Researcher: The target is Darcynin, from Mesoterricola: MKYMVVMTMKFSSAWLAMPREQRNRFNETRLGPILGRYQERVRLRFFDAEAFRADVSDFVLFEFEDPKDYYFLMEELRDTELFTQDWITVKDLFLGIEGGYREFEKEMQHE

The starting binder is a nanobody: QVQLVESGGGLVQPGRSLRLSCAASGYTFSGEVMAWYRQAPGKQRELVASIYVQGYPYYADSVKGRFTISRDNGKNTVYLQMNSLKPEDTAVYYCNVGSRVYWGQGTQVTVSS

Predicted structure:
């Protein structure tokens, strides 16, 4: 069963005001290793959104088959300064199941 | 339709450098991870390095400090700078987009005396 999480977020002024070298170091030493360890279990797709909504700068699609992989990825991300220092603010978060109603209909056809 | 074309492979002596390039054509969404994998004869294909358009580089332990991944968004191209090459780096190197979704045909890298 395939799942999709949609997360909308906004990067804070604290992150945006940070020197580029410091942001690059964080991306290289903290964020990259985490994303790389999960890249085959959770497929991420990043979208720029600031031209379309003032309160959302980005959104990310998380695609996975095992909710445990998504949950562990989020636990590792939550331990980074992105969350502990509020460098991002999550606006919306929701989960969908691909083909869930179609599977339900297949089960009901045996009646 | 996404097409990935690798180049820059070849035969080199140990300790030398190569730079691999992967040009994407038929354009696809750039928010996907771009990565280099490699496969030596008789072994499983392994992730070498990856990067998103925003950065977030990742390196396998076996290449960390020697290889550098980068991308040129204007050319829709990802690069792998391979320094201090070793015989164990001998493999076919594959460009990948989308966490194993799109693959190139591969480029051979051979490191031997």
């Amino acid at each position: 069963m395939k799942y999709m999480v949609v997360m909308t977020m906004k990067f804070s002024s604290a992150w945006l005001a940070m020197p580029r070298e410091q942001r690059n170091r964080f991306n290289e030493t903290r964020l990259g290793p985490i994303l790389g360890r999960y890249q085959e279990r959770v497929r991420l797709r990043f979208f720029d959104a600031e031209a379309f909504r003032a309160d959302v700068s980005d959104f990310v699609l998380f695609e996975f088959e095992d909710p445990k992989d998504y949950y562990f990825l989020m636990e590792e991300l939550r331990d980074t300064e992105l969350f502990t220092q509020d460098w991002i603010t999550v606006k919306d978060l929701f989960l969908g199941i691909e083909g869930g109603y179609r599977e339900f209909e297949k089960e009901m056809q045996h009646e | 339709q996404v097409q990935l074309v690798e180049s820059g492979g070849g035969l080199v002596q140990p300790g030398r450098s190569l730079r691999l390039s992967c040009a994407a054509s038929g354009y696809t969404f750039s928010g996907e991870v771009m990565a280099w994998y490699r496969q030596a004869p008789g072994k499983q294909r392994e992730l070498v390095a990856s990067i998103y358009v925003q950065g977030y580089p990742y390196y396998a332990d076996s290449v960390k400090g020697r290889f550098t991944i980068s991308r040129d968004n204007g050319k829709n191209t990802v690069y792998l700078q391979m320094n201090s090459l070793k015989p164990e780096d001998t493999a076919v190197y594959y460009c990948n987009v989308g966490s194993r979704v799109y693959w190139g045909q591969g480029t051979q890298v051979t490191v031997s005396s």

Where does it sit?

Modeller: Across the target's helical residues between N27 and E40 and its strand residues R43 to F46, with D48 and D58 nearby. Numbering runs sequentially along each chain, without an antibody scheme. All structures and binding effects here are computed rather than measured. The baseline is the best design so far.

Researcher: Assuming a variant with F29M and V33S in CDR1 were built, would it beat the starting design?

Modeller: Probably not; it is predicted to fall short. Neither residue 29 holds a steady contact, and S33, like the valine, only grazes the target. Binder S99 gains packing against target Q39 while framework L47 loses it, which hardly explains the decline.

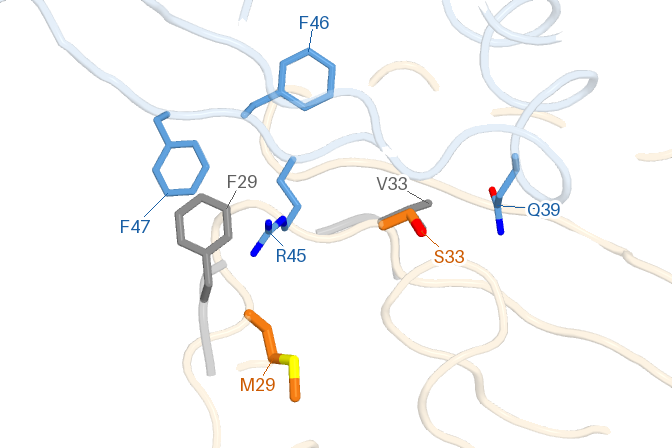
V33S and F29M near target Q39, R45, F46 and F47, with old side chains gray, new ones orange and target residues blue. In every panel, a dashed line is a polar contact in that particular model; the description keeps to bonds found in a majority of the models.

Researcher: Could Y52M and Y56Q in CDR2, with V101N in CDR3, boost affinity?

Modeller: No, predicted binding falls sharply, and no reliable complex emerges. V101 is peripheral, but both tyrosines lie against target L35 and F46. Removing their rings plausibly strips the cover from this hydrophobic patch.

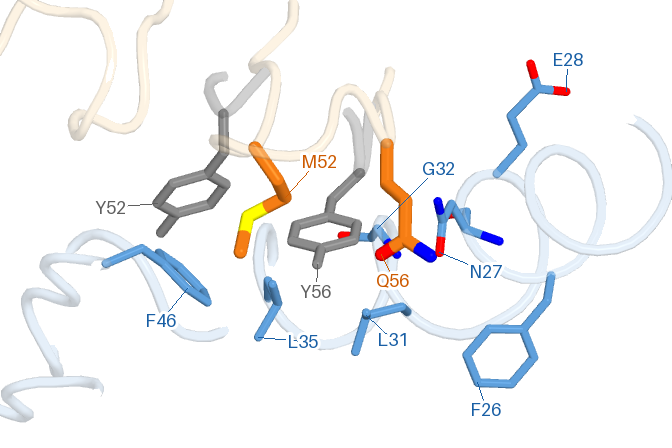
Y56Q and Y52M, overlaid on the baseline pose, near target N27, L31, L35 and F46.

Researcher: Is complex formation favoured by F29D, with S50K and Y58L in CDR2?

Modeller: Strongly disfavoured in the prediction, leaving the pose uncertain. Binder S50 hydrogen-bonds to target Q39, and Y58 rests on target P33 and G36. Lysine may crowd the first spot, and leucine lacks a flat face for the second.

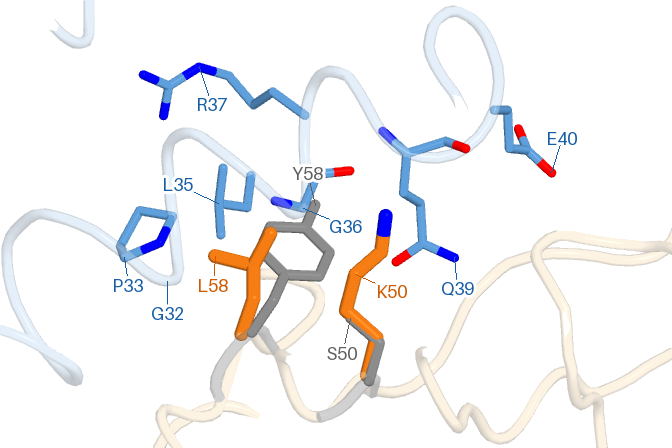
Y58L and S50K, overlaid on the baseline pose, near target P33, G36 and Q39.

Researcher: Your verdict on G31L in CDR1 with G98D in CDR3: tighter, looser or the same?

Modeller: Looser, as modelled. The backbone hydrogen bond from binder G31 to target F46 disappears. D98 forms a salt bridge with target R43, but binder E32 and S99 lose their hold on that arginine, so the new bridge seems merely to replace existing contacts.

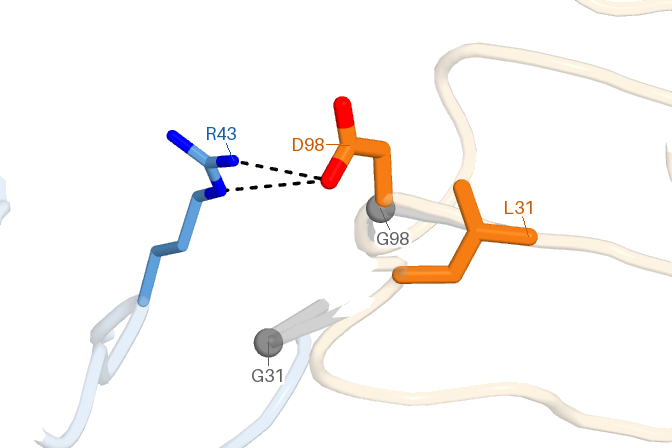
G31L and G98D near target R43, with the old binder overlaid on the new pose.

Researcher: Were the binder to carry F29D, Y58F and, in CDR3, S99W, how would it fare?

Modeller: Likely better, so all three enter the baseline. D29 has no steady contact, and F58 covers target P33 and G36 without needing a hydroxyl. W99 keeps serine's hydrogen bond to the target's Q39 backbone and its contact with R43. The broad ring may cover that arginine better, though no mutation is isolated.

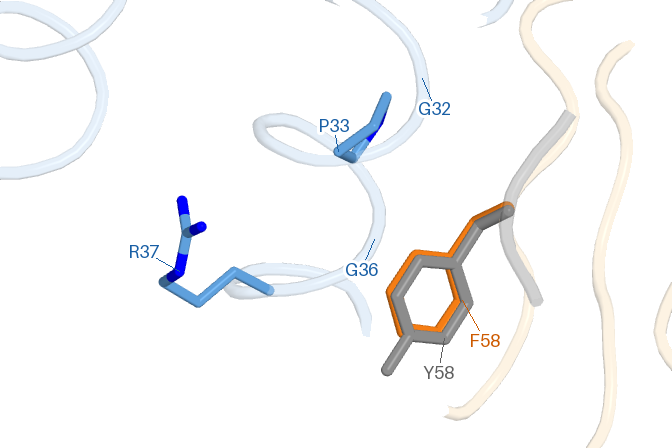
Y58F beside target G32, P33, G36 and R37.

Researcher: Would a variant with G31S and E32P in CDR1, plus P57M in CDR2, beat that baseline?

Modeller: Probably not; it is predicted to fall far short, without a dependable pose. Proline cannot reproduce E32's salt bridges to target R43 and R45, and may distort the neighbouring backbone. Binder P57, which meets target E28, also gives up its rigidity.

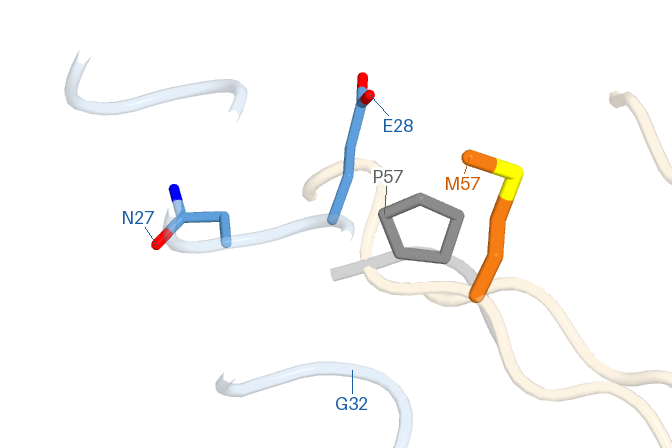
P57M near target N27, E28 and G32.

Researcher: Could A35P in CDR1, Y56K and R100K in CDR3 strengthen binding?

Modeller: No, they likely weaken it greatly, and the binder's placement becomes unclear. A35 only skims target Q39, but proline could disturb the binder's fold. Lysine replaces the ring over target L31, L35 and F46, and R100's hydrogen bond to the target's E40 backbone is at risk.

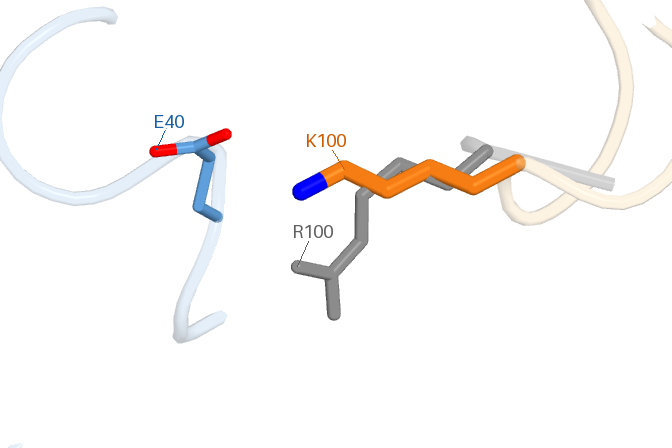
R100K, overlaid on the baseline pose, beside target E40.

Researcher: Do E32W, Q54M in CDR2 and W99D favour the complex?

Modeller: They heavily disfavour it in the model, which settles on no arrangement. Binder Q54 normally touches target F46. Likelier costs are the loss of E32's charge beside the target's arginines and of W99's ring against R43.

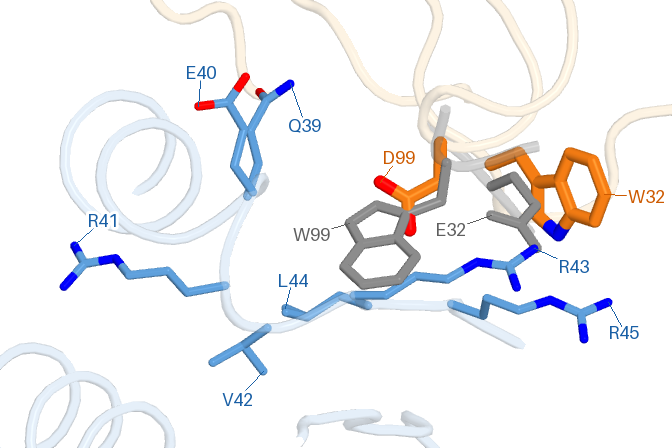
W99D and E32W near target Q39, E40, R43 and R45.

Researcher: Tighter, looser or the same with G31E and Y52F?

Modeller: Predicted looser. E31 trades the backbone hydrogen bond to target F46 for contact with F47. F52 still covers target L35, L44 and F46, so the lost bond or missing hydroxyl may matter more than packing.

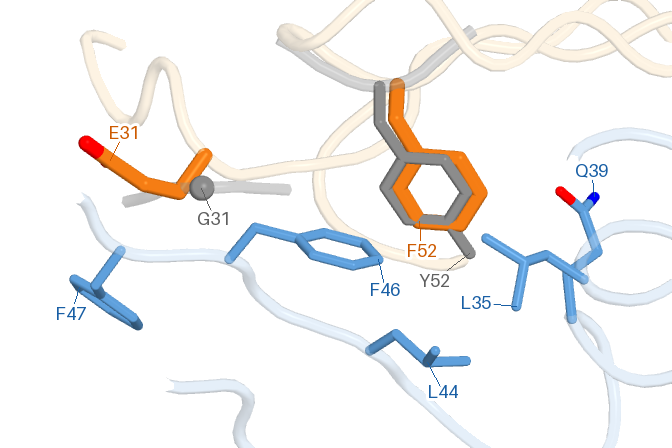
Y52F and G31E near target L35, L44, F46 and F47.

Researcher: How would the binder fare with S30I and A35L in CDR1, plus P57H?

Modeller: Likely much worse, with no trustworthy pose. In the baseline, S30's backbone hydrogen-bonds to target R45, A35 brushes Q39 and P57 meets E28. All three become bulkier and may not fit, but the culprit is unclear.

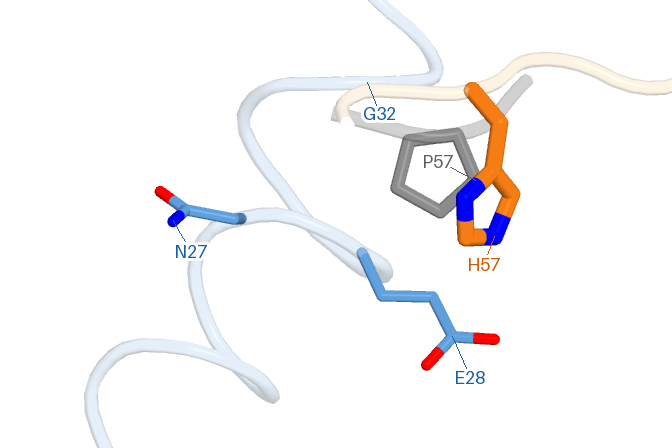
P57H near target N27, E28 and G32.

Researcher: If built, would a variant with Y56W and R100N outdo the baseline?

Modeller: Probably not; it is expected to bind less well. W56 retains tyrosine's partners, target N27, L31, L35 and F46, but N100 hardly reaches target E40. Binder E32 loses both salt bridges and takes over from G31 in bonding to the target's F46 backbone. Keeping the aromatic contacts appears insufficient.

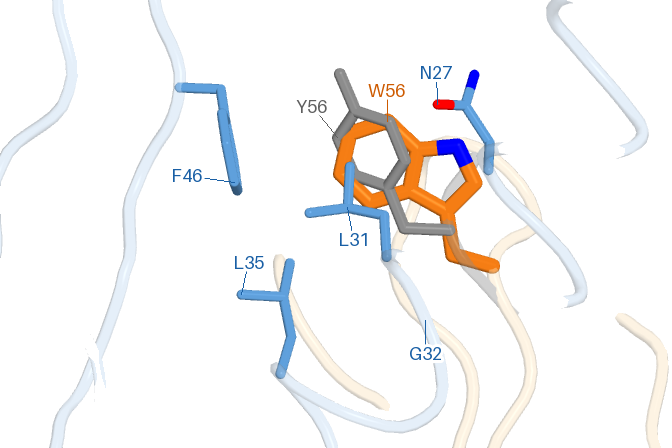
Y56W among target N27, L31, L35 and F46.

Researcher: Could S50E, Q54W and F58H, all in CDR2, raise affinity?

Modeller: No, predicted affinity drops steeply and the docking is unresolved. A longer, charged residue replaces the serine at target Q39, a bulky ring replaces the glutamine at F46, and a more polar ring replaces the phenylalanine over P33 and G36. Any could contribute.

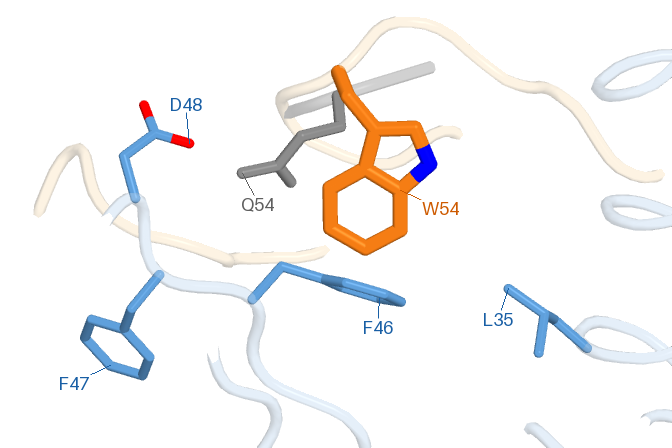
Q54W, overlaid on the baseline pose, near target L35, F46, F47 and D48.

Researcher: Is the complex favoured or disfavoured by Q54E with W99S?

Modeller: Disfavoured, by the prediction. E54 still touches target F46 but brings negative charge close to target D48 and D58, suggesting repulsion. S99 keeps the hydrogen bond to the target's Q39 backbone but loses contact with R43. Binder G31's backbone bond also goes.

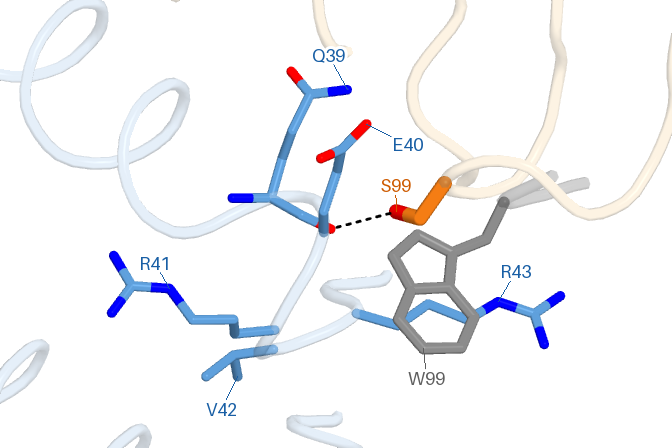
W99S beside target Q39, E40 and R43.

Researcher: Your verdict on S30G with G31M?

Modeller: Looser, as computed. These CDR1 positions lose their backbone hydrogen bonds to target R45 and F46, and methionine only grazes that strand. The loop seems to give up its grip with little in return.

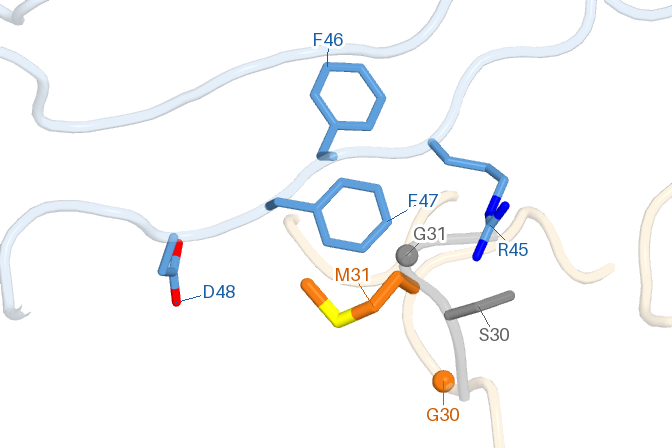
G31M and S30G near target R45, F46, F47 and D48.

Researcher: How would V53S and Q54K in CDR2 compare with the baseline?

Modeller: Likely better, and both are carried forward. S53 just brushes target F46, where valine had no steady contact. K54 keeps glutamine's packing against F46 and adds salt bridges to target D48 and D58. With glutamate having faced repulsion there, charge pairing is the natural inference, though serine may contribute.

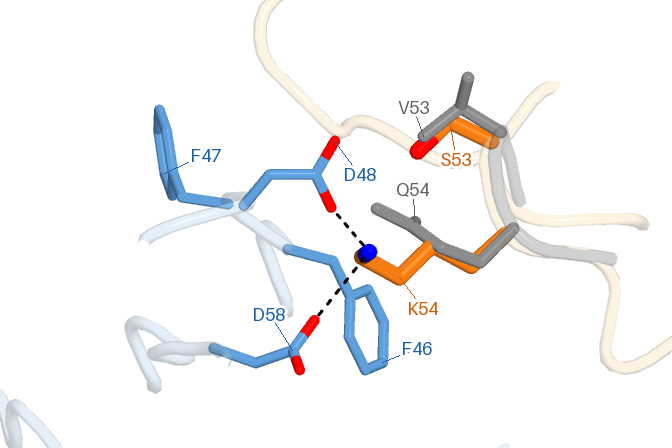
Q54K and V53S near target F46, D48 and D58.

Researcher: Would a variant with S50R and Y56N beat this baseline?

Modeller: Probably not; it is predicted to be far weaker, with no credible pose. Arginine may be too large for serine's place beside target Q39, and asparagine cannot match tyrosine's coverage of target L31, L35 and F46.

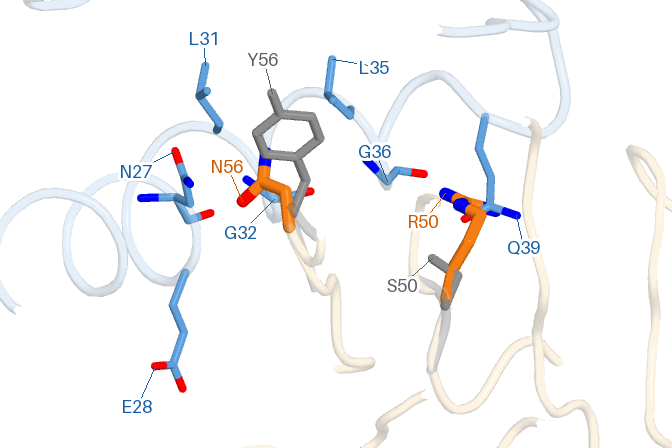
Y56N and S50R, overlaid on the baseline pose, near target L31, L35, Q39 and N27.

Researcher: Could G31M with S50G boost binding?

Modeller: Yes, it likely does, and both join the baseline. Neither new residue contacts the target steadily, and their old hydrogen bonds vanish. Instead, binder E32 bonds to the target's F46 backbone, Y52 bonds to the L35 backbone, and F58 reaches Q39. These apparently outweigh other losses, including E32's bridge to target R43 and Y52's contact with L44. Since G31M fared worse alongside S30G, glycine at 50 may be making room for a better fit.

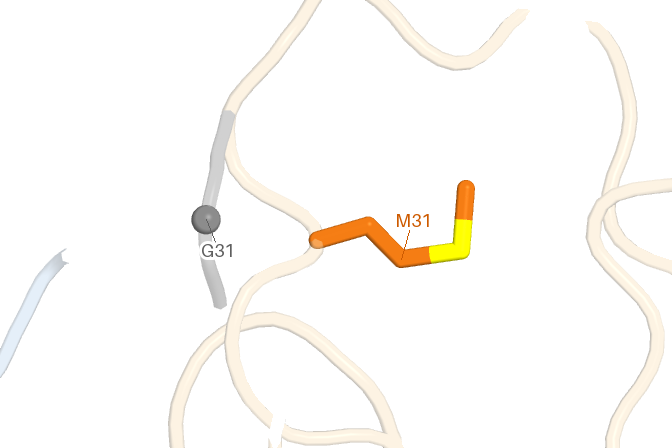
G31M, with the old binder overlaid on the new pose and no target residue close enough to draw.

Researcher: Do Y56L and F58D favour complex formation?

Modeller: They strongly disfavour it in the prediction, and the pose is indeterminate. Leucine is hydrophobic but may cover less of the target's L31, L35 and F46 than tyrosine. Aspartate puts a charge where a ring lay against target G36 and Q39.

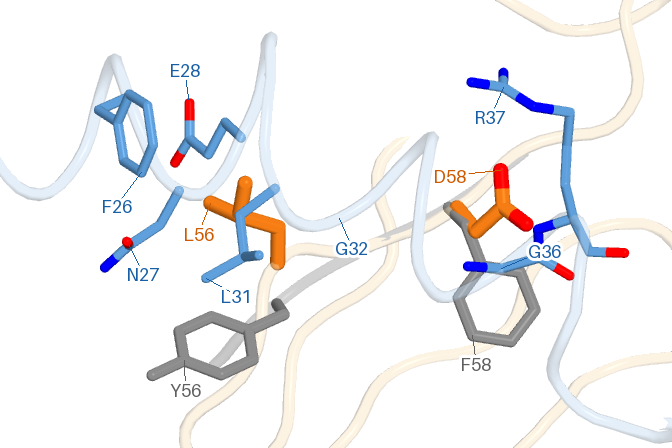
Y56L and F58D, overlaid on the baseline pose, near target N27, L31, G36 and R37.

Researcher: Tighter, looser or the same with E32L and W99E?

Modeller: Much looser, as modelled. L32 loses glutamate's contact with target R45 and its bond to the F46 backbone. E99 forms a salt bridge with target R43 but surrenders both the packing and the hydrogen bond at Q39, seemingly a poor exchange.

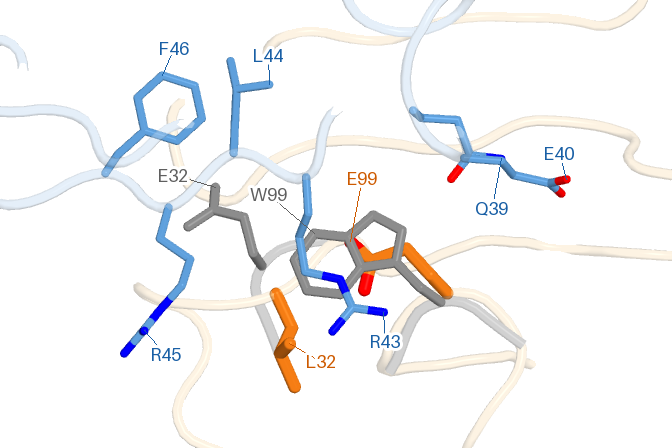
W99E and E32L near target Q39, R43, R45 and F46.

Researcher: Which design comes out best?

Modeller: The one carrying F29D, G31M, S50G, V53S, Q54K, Y58F and S99W. It is predicted to bind far better than the start, with a confidently modelled interface: QVQLVESGGGLVQPGRSLRLSCAASGYTDSMEVMAWYRQAPGKQRELVAGIYSKGYPFYADSVKGRFTISRDNGKNTVYLQMNSLKPEDTAVYYCNVGWRVYWGQGTQVTVSS

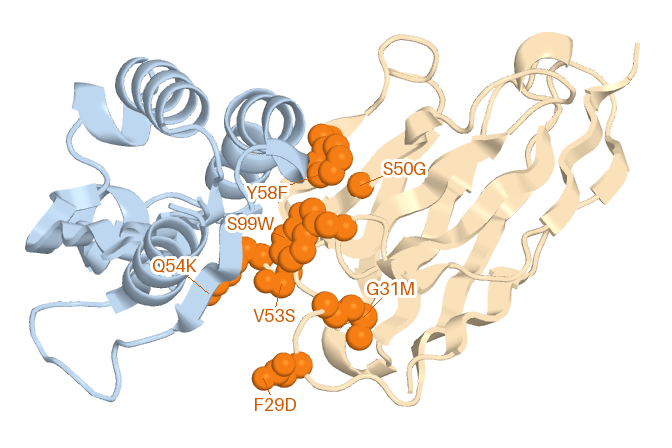
The final complex, target pale blue and binder pale orange, with side chains that differ from the start as orange spheres.

Researcher: What does this target want from a binder?

Modeller: The predictions favour aromatic rings in CDR2: Y52 and Y56 over the target's L35 and F46, and F58 against its G36 and Q39. They favour lysine at 54 facing target D48 and D58, and tryptophan at 99 across target Q39 and R43. Binder E32 supplies a hydrogen bond to the target's strand, P57 meets target E28, and R100 and framework Y37 hold target E40. Position 50 does best small.

They argue against removing those rings, putting long charged side chains at 50, placing acids at 54 or 99, or introducing prolines into CDR1. Extra salt bridges to target R43 do not appear to repay displaced contacts. Because the mutations came in groups, each preference remains an inference.